A helical minibinder for an archaeal glycine cleavage system H protein

A loop lysine was the most distinctive residue of the site on the target, the probable glycine cleavage system H protein from a Candidatus Bathyarchaeota archaeon. Both helices of an 80-residue minibinder met it. All structures here were computer models, and the effects on binding were predicted from their interfaces rather than measured.

Target sequence: MMKNRNIPSDLLYTSNHEWVRIVGDEATIGITSYAQDYMRGILSMELPEPGRRVRRNEAIATVETAKTVLEVFSPLSGLVLQVNLNLVNRPLLIGQDPYGEGWIAKLKIENVSEVAELFDADRYRRYVEEMPEPMNISERNY

Starting binder sequence: SEAEEERLLARLQREYAAASAEQKRLAAEALDLFENGKDAASKRRIRELKEEQRPIIREQNRLSAQIFEVLERIERYRAQ

Predicted complex (target, then binder):
């Protein structure tokens, strides 16, 4: 419950609940804790292949749960350097440690100007606070 | 104007909430079948329910991006 409000101040974000950690020309990508309620019961994931070149907003991963299939979109254009193979056998890491062991992919950034389009933590917090509740209780997207 | 943007925000929020409610309804049916149904018909229906959710989720993503942009414009009006 409290982990759904964790928005680390050192990360960048998207409106689709992806987070980005940038060190030099490398970006690490994952899903925020805000998305965790709809990630319950993950059955499988598809991860990108290292060496794949992706564009910003291209789907790079798929999360299948008991009730839905969700896509993870790349926040930036780049070359996939590495994927978190621990998620193959332990997909629950995404919910248990979203900003640490739950990372999904690392990219070499190929278009630095796209970084300016990402949200800082304050903007992301304001954005998620303004998202409406569904007609049932407090879930935003599920 | 700010008033026009606030009306647009309210409309987008209602559309997003409606899409979210429909997605949640389909997801709940899929989850119920996953937990309680074990036959081939149940598995086919779950697949169908997940496919029905895809365009709704795409619409939610489009609406959320629009909501963000409207919020940015409202913030700029309020800073004047």
């Amino acid at each position: 419950m409290m982990k759904n409000r964790n928005i680390p101040s050192d990360l960048l974000y998207t409106s689709n609940h992806e987070w980005v950690r940038i060190v030099g020309d490398e970006a690490t990508i994952g899903i925020t804790s805000y998305a965790q309620d709809y990630m319950r019961g993950i059955l499988s994931m598809e991860l990108p292949e290292p060496g794949r070149r992706v564009r910003r907003n291209e789907a790079i991963a798929t999360v299948e749960t008991a009730k839905t299939v969700l896509e993870v979109f790349s926040p930036l254009s780049g070359l996939v350097l590495q994927v978190n193979l621990n998620l193959v056998n332990r997909p629950l890491l995404i919910g248990q440690d979203p900003y640490g062991e739950g990372w999904i992919a690392k990219l070499k950034i190929e278009n630095v100007s796209e970084v300016a389009e990402l949200f800082d933590a304050d903007r992301y917090r304001r954005y998620v606070e303004e998202m409406p509740e569904p007609m049932n209780i407090s879930e935003r997207n599920y | 104007s700010e008033a026009e943007e606030e009306r647009l925000l309210a409309r987008l929020q209602r559309e997003y909430a409606a899409a979210s409610a429909e997605q949640k309804r389909l997801a709940a049916e899929a989850l119920d079948l996953f937990e309680n149904g074990k036959d081939a018909a149940s598995k086919r229906r779950i697949r169908e329910l997940k496919e029905e959710q895809r365009p709704i989720i795409r619409e939610q993503n489009r609406l959320s991006a629009q909501i963000f942009e409207v919020l940015e414009r409202i913030e700029r009006y309020r800073a004047q």

This lysine, Lys67, lay in the target loop spanning Thr65 to Thr68. The binder also covered a second target patch, from Phe119 to Pro132. Each variant was made from the working design, meaning the best so far, and compared with it. Replacements were carried forward only where stated.

Variant 1. A17M and A30W enlarged two alanines in the binder's first helix, which had rested against target Pro132 and Lys67, respectively. The pair underperformed the starting design in silico by a wide margin. No reliable binding arrangement emerged. Tryptophan may have crowded the loop, but its effect could not be separated from that of the methionine.

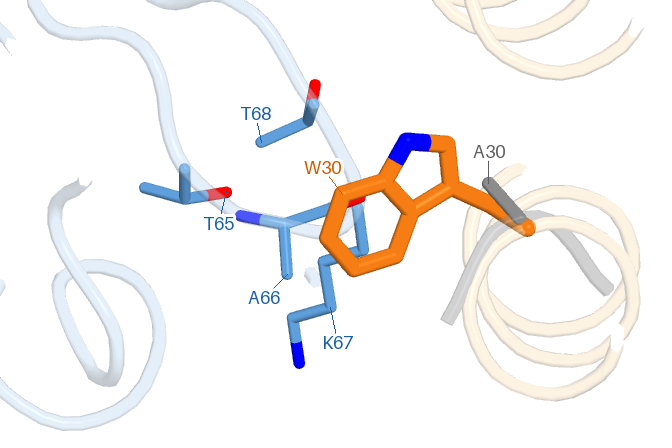
A30W beside target Thr65 to Thr68, with the old side chain in gray, the new one in orange and target residues in blue. Each close-up shows one of several predicted models, with close polar atoms joined by dashes; the discussion ignores those that don't recur across predictions.

Variant 2. Q53M replaced a second-helix glutamine that hydrogen-bonded to target Thr68 and the backbone of Lys67. The change was predicted to destabilize the complex severely, and the binder could not be placed with confidence. Methionine has a similar reach but lacks the amide, which suggested that hydrogen bonding mattered here beyond simply filling space.

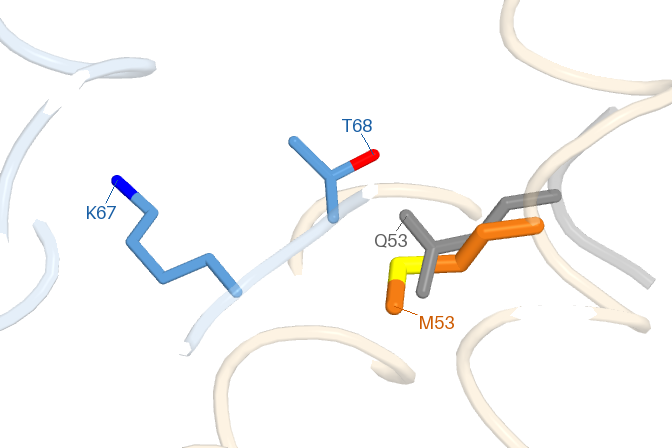
Q53M with target Lys67 and Thr68.

Variant 3. A27L put leucine in place of a first-helix alanine lying against target Lys67. In silico, this variant greatly underperformed the working design. Its docking was uncertain, but a plausible reading was that the helix passed too close to the lysine to accommodate a large, branched side chain.

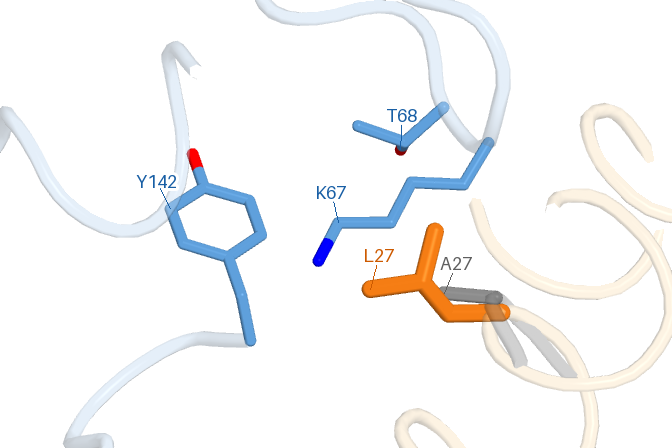
A27L near target Lys67, Thr68 and Tyr142.

Variant 4. F34Y added a hydroxyl to the first-helix ring that covered target Leu43 and Ala66. The replacement was predicted to stabilize the complex and entered the working design. Tyr34 kept the same partners. Elsewhere, binder Gln13 gained a hydrogen bond to target Glu130 and binder Leu71 met target Tyr127, while binder Phe68 left target Arg123. A more polar ring may have suited this spot, although no new local contact explained the gain.

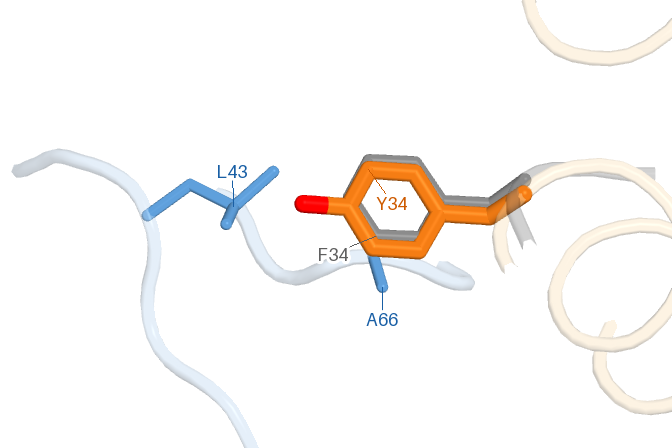
F34Y with target Leu43 and Ala66.

Variant 5. L31D introduced a negative charge where a first-helix leucine had only grazed target Ala66 and Lys67. A large destabilization of the complex was predicted. Asp31 lay against Lys67 without forming a salt bridge, and binder Leu71 lost touch with target Tyr127. The carboxylate may have been partly shielded from water without finding a compensating partner.

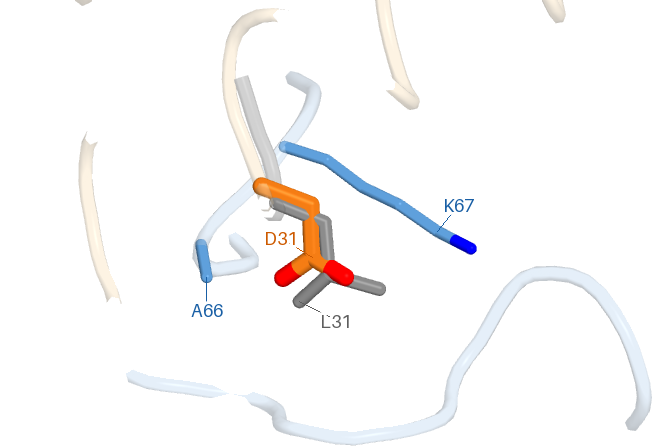
L31D beside target Ala66 and Lys67.

Variant 6. Q53N kept the amide that bonded to target Thr68 and the Lys67 backbone, but shortened its tether by one carbon. The variant underperformed badly in silico and gave no dependable model of the complex. Taken with the methionine result, this implied that the position needed both the polar group and the reach of glutamine.

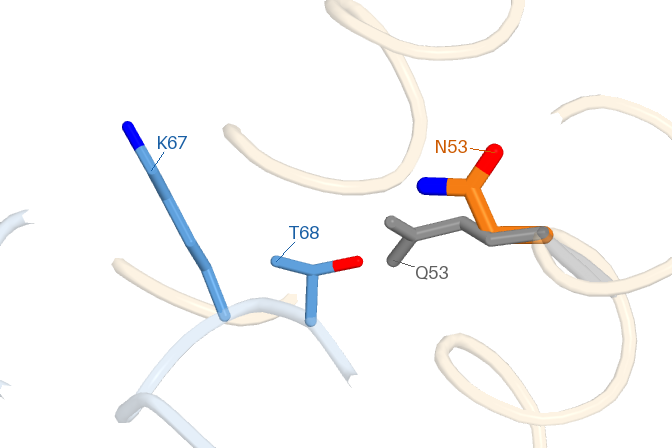
Q53N with target Lys67 and Thr68.

Variant 7. L31K and I46M altered one residue in each binder helix. Leu31 had brushed target Ala66 and Lys67, and Ile46 had lightly touched Ala66. Together they were predicted to destabilize the complex greatly, leaving the binder's position unresolved. Repulsion between the new lysine and target Lys67 was possible, as was poorer support from the hydrophobic side chains, but neither replacement was tested alone.

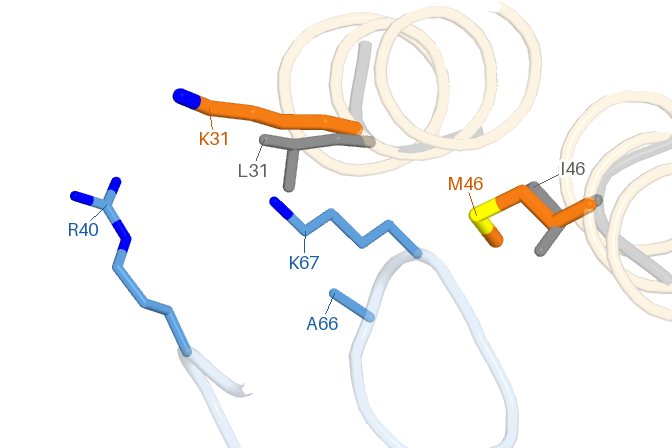
L31K and I46M near target Arg40, Ala66 and Lys67.

Variant 8. A65E and F68I changed the second helix, where Ala65 had skimmed target Ser15 and Phe68 had lain against target Phe119 and Tyr127. The combination markedly underperformed in silico, and its contacts could not be assigned reliably. Isoleucine may have been a poor substitute for a flat ring among aromatic neighbours, though the added glutamate could equally have been responsible.

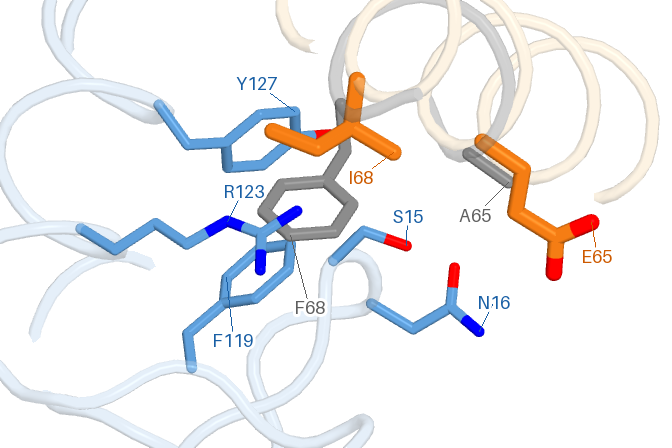
A65E and F68I with target Ser15, Asn16, Phe119, Arg123 and Tyr127.

Variant 9. K50I and Q53S replaced two polar residues facing the loop. Binder Lys50 had formed a salt bridge with target Glu64, hydrogen-bonded to the Thr65 backbone and run alongside Lys67, Thr68 and Val69. Binder Gln53 had bonded to target Lys67 and Thr68. Severe destabilization was predicted, with no convincing bound arrangement. The shorter side chains probably could not rebuild this network, although the share owed to each was unknown.

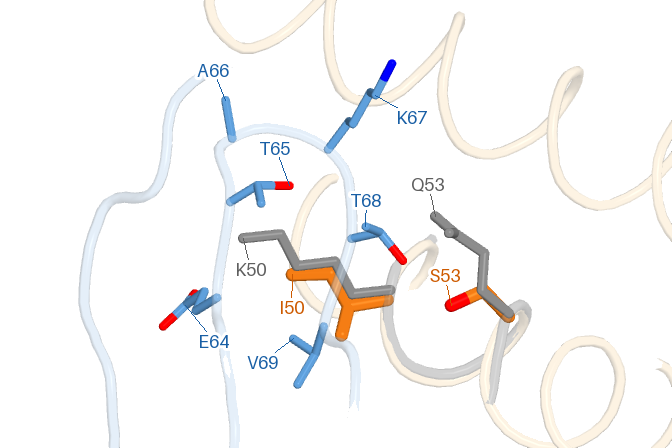
K50I and Q53S along target Glu64 to Val69.

Variant 10. K50R preserved the positive charge that paired with target Glu64 beside the Thr65 backbone. The variant underperformed heavily in silico. Arg50 kept these polar links and added a hydrogen bond to the target Ala66 backbone, but no longer lay against Lys67. Other contacts appeared, including a salt bridge from binder Arg58 to target Glu71, while binder Gln13 and Ala17 lost their links to target Glu130 and Pro132. The broader guanidinium group may have shifted the binder, though the contacts did not explain so large a penalty.

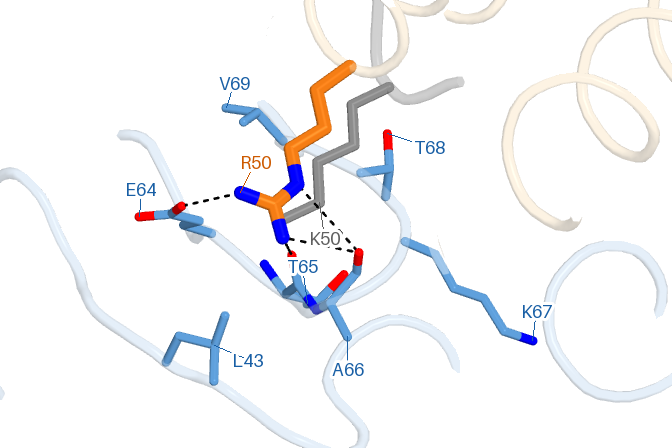
K50R with target Leu43 and Glu64 to Val69.

Variant 11. K24E reversed the charge of a first-helix lysine that leaned on target Pro134. This variant outperformed the working design in silico, so Glu24 was carried forward with Tyr34. The glutamate had no lasting target partner, and binder Ile57 lost contact with target Leu70. The benefit may have come from removing a positive charge in the vicinity of target Lys67, since no new contact accounted for it.

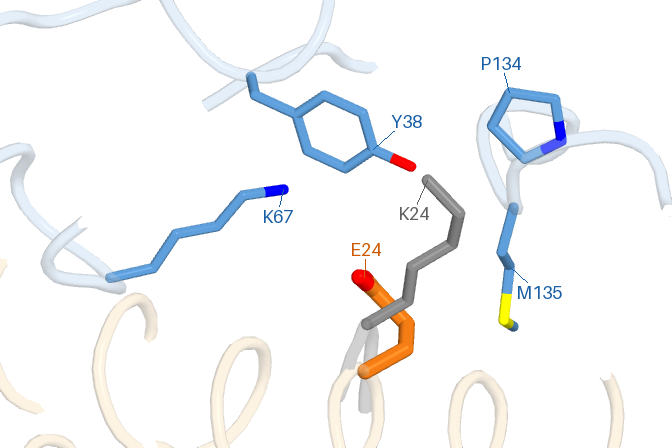
K24E near target Tyr38, Lys67, Pro134 and Met135.

Variant 12. E24D shortened the newly adopted glutamate, which made no persistent contact with the target. Predicted stability was essentially unchanged. Asp24 only grazed target Ile137, suggesting that the exact reach of the acid mattered little.

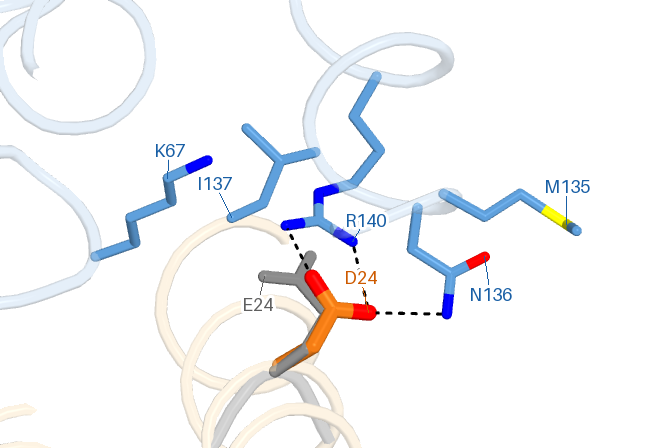
E24D near target Lys67, Met135, Asn136, Ile137 and Arg140.

Variant 13. A27G removed the binder methyl group that rested on target Lys67. The variant performed on a par with the working design in silico. Gly27 made only faint contact with the lysine, while binder Leu31 settled against it, perhaps compensating. Set beside A27L, the result suggested that this position tolerated a gap much better than extra bulk.

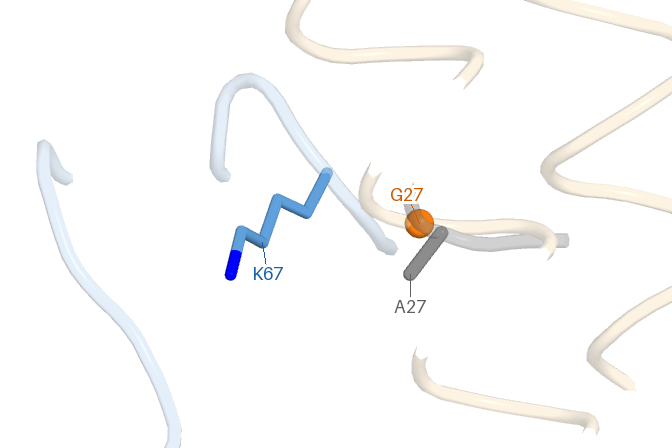
A27G beside target Lys67.

Variant 14. K50D placed a short acid where the binder's lysine had paired with target Glu64 and bonded to the Thr65 backbone. It was predicted to destabilize the complex sharply, and no trustworthy placement was found. Aspartate would be expected to repel Glu64 and could not donate the hydrogen bond. With the arginine result, this pointed to a need for lysine's shape as well as its charge.

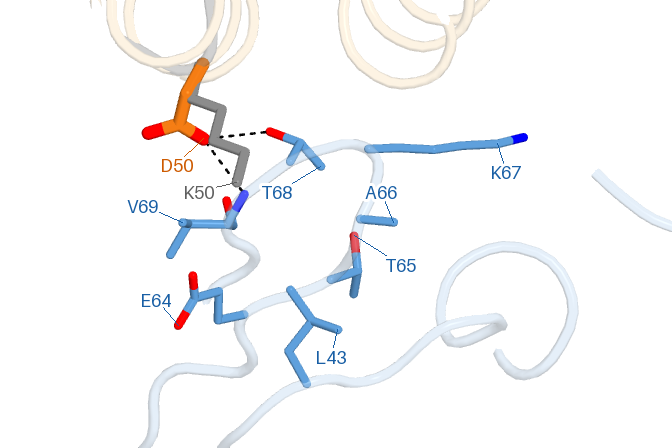
K50D with target Leu43 and Glu64 to Val69.

Variant 15. I67V trimmed a second-helix isoleucine that touched target Met131. The replacement was about neutral in silico. Binder Val67 still met Met131 and also touched target Tyr127, so the smaller hydrophobic side chain apparently served equally well.

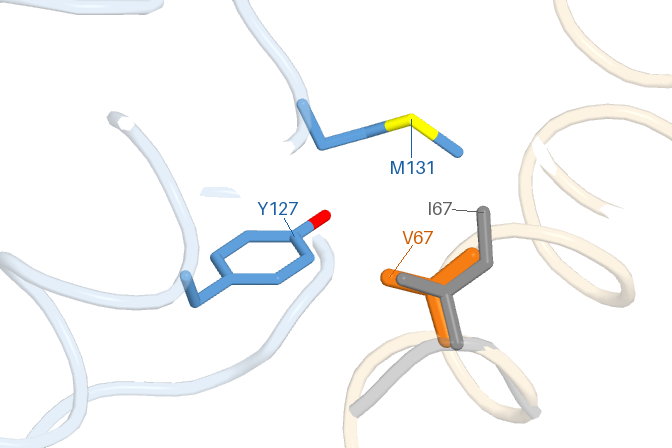
I67V with target Tyr127 and Met131.

Variant 16. A30V modestly enlarged a first-helix alanine lying against target Lys67. The variant underperformed in silico. Val30 retained the contact, and binder Leu31 joined it against the lysine. Crowding by the branched side chain, or valine's weaker preference for helices, may have outweighed the extra packing.

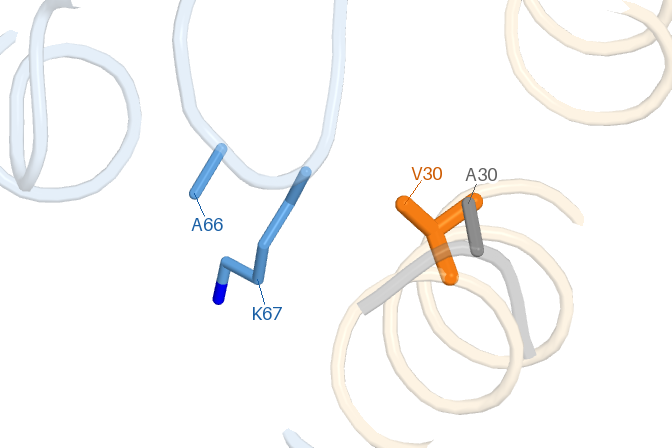
A30V beside target Ala66 and Lys67.

Variant 17. E24F exchanged the binder's glutamate, which lacked a regular target partner, for an aromatic ring. The complex was predicted to be about as stable as before. Phe24 likewise found no lasting contact. Because two acids and an uncharged ring fared alike, the earlier gain here probably came from losing lysine rather than acquiring a negative charge.

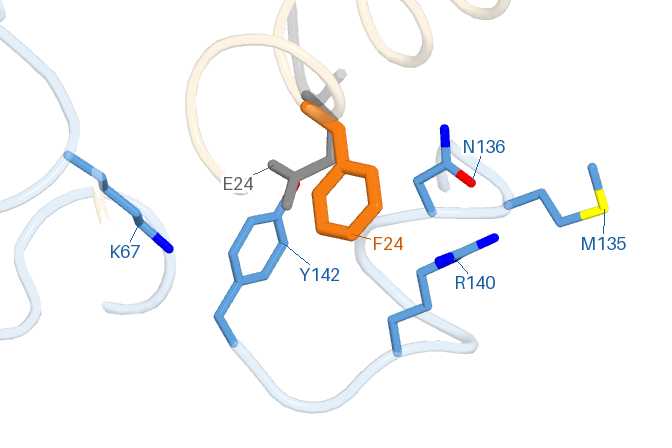
E24F near target Lys67, Met135, Asn136, Arg140 and Tyr142.

Variant 18. Q60M and I67R both lay in the second helix, where Gln60 had no consistent target contact and Ile67 touched target Met131. The pair outperformed the working design in silico, and both were kept. Met60 remained without a target partner, whereas binder Arg67 hydrogen-bonded to the backbone of target Glu130 and lay against Pro132. Binder Arg54 gained a salt bridge to target Glu71, and binder Arg58 and Phe68 met target Phe73 and Arg126, respectively. Binder Gln13 gave up its bonds to Glu130, and binder Tyr16 left Met131. Arginine seemed to take over the role of Gln13, but methionine might have helped by favoring the helix, so the credit belonged to the pair.

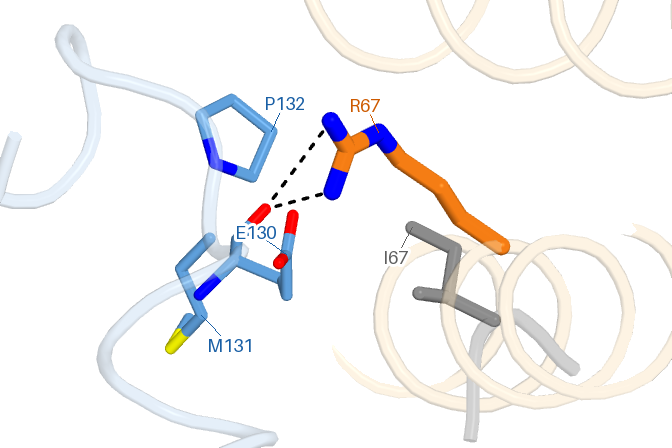
I67R with target Glu130, Met131 and Pro132.

Variant 19. N61T substituted threonine for a second-helix asparagine resting on target Asn16. There was no appreciable change in predicted stability. Thr61 kept the contact and added a hydrogen bond to Asn16, while binder Phe68 parted from target Phe119. The gain and the loss may have offset each other.

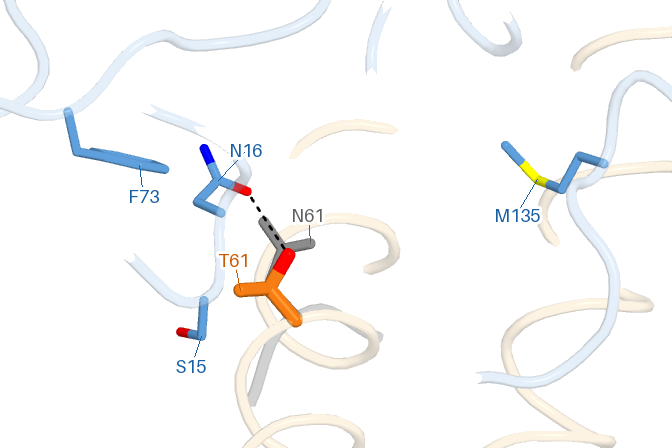
N61T near target Ser15, Asn16, Phe73 and Met135.

The best design overall was variant 18, which carried K24E, F34Y, Q60M and I67R. It far outperformed the starting design in silico, and its interface was modelled with confidence.

Final binder sequence: SEAEEERLLARLQREYAAASAEQERLAAEALDLYENGKDAASKRRIRELKEEQRPIIREMNRLSAQRFEVLERIERYRAQ

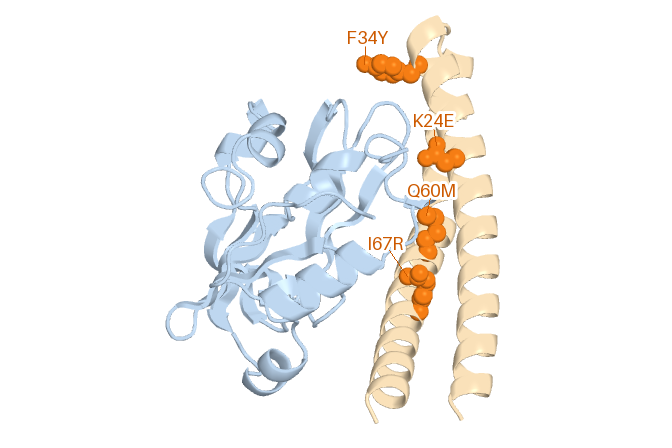
The whole final complex, with the target in pale blue, the binder in pale orange and side chains that differ from the start as orange spheres.

The predictions favored, above all, a close fit around the target's Lys67 loop. On the binder, this meant lysine at position 50 for target Glu64 and the Thr65 backbone, and glutamine at 53 for target Thr68 and the Lys67 backbone. Even their nearest chemical relatives were strongly disfavored. Small side chains suited the face against Lys67, with alanine or glycine at binder position 27 and alanine at 30, while tyrosine was preferred to phenylalanine at 34, over target Leu43 and Ala66.

At the second patch, the favored binder had Arg67, introduced together with Met60, reaching the target Glu130 backbone. It retained Phe68 against target Phe119 and Tyr127, and Glu72 paired with target Arg123 and Arg126, although neither binder residue was tested on its own. The predictions argued against added bulk at binder positions 27 and 30, aspartate at 31, lysine at the otherwise tolerant position 24, and every replacement tried at 50 and 53.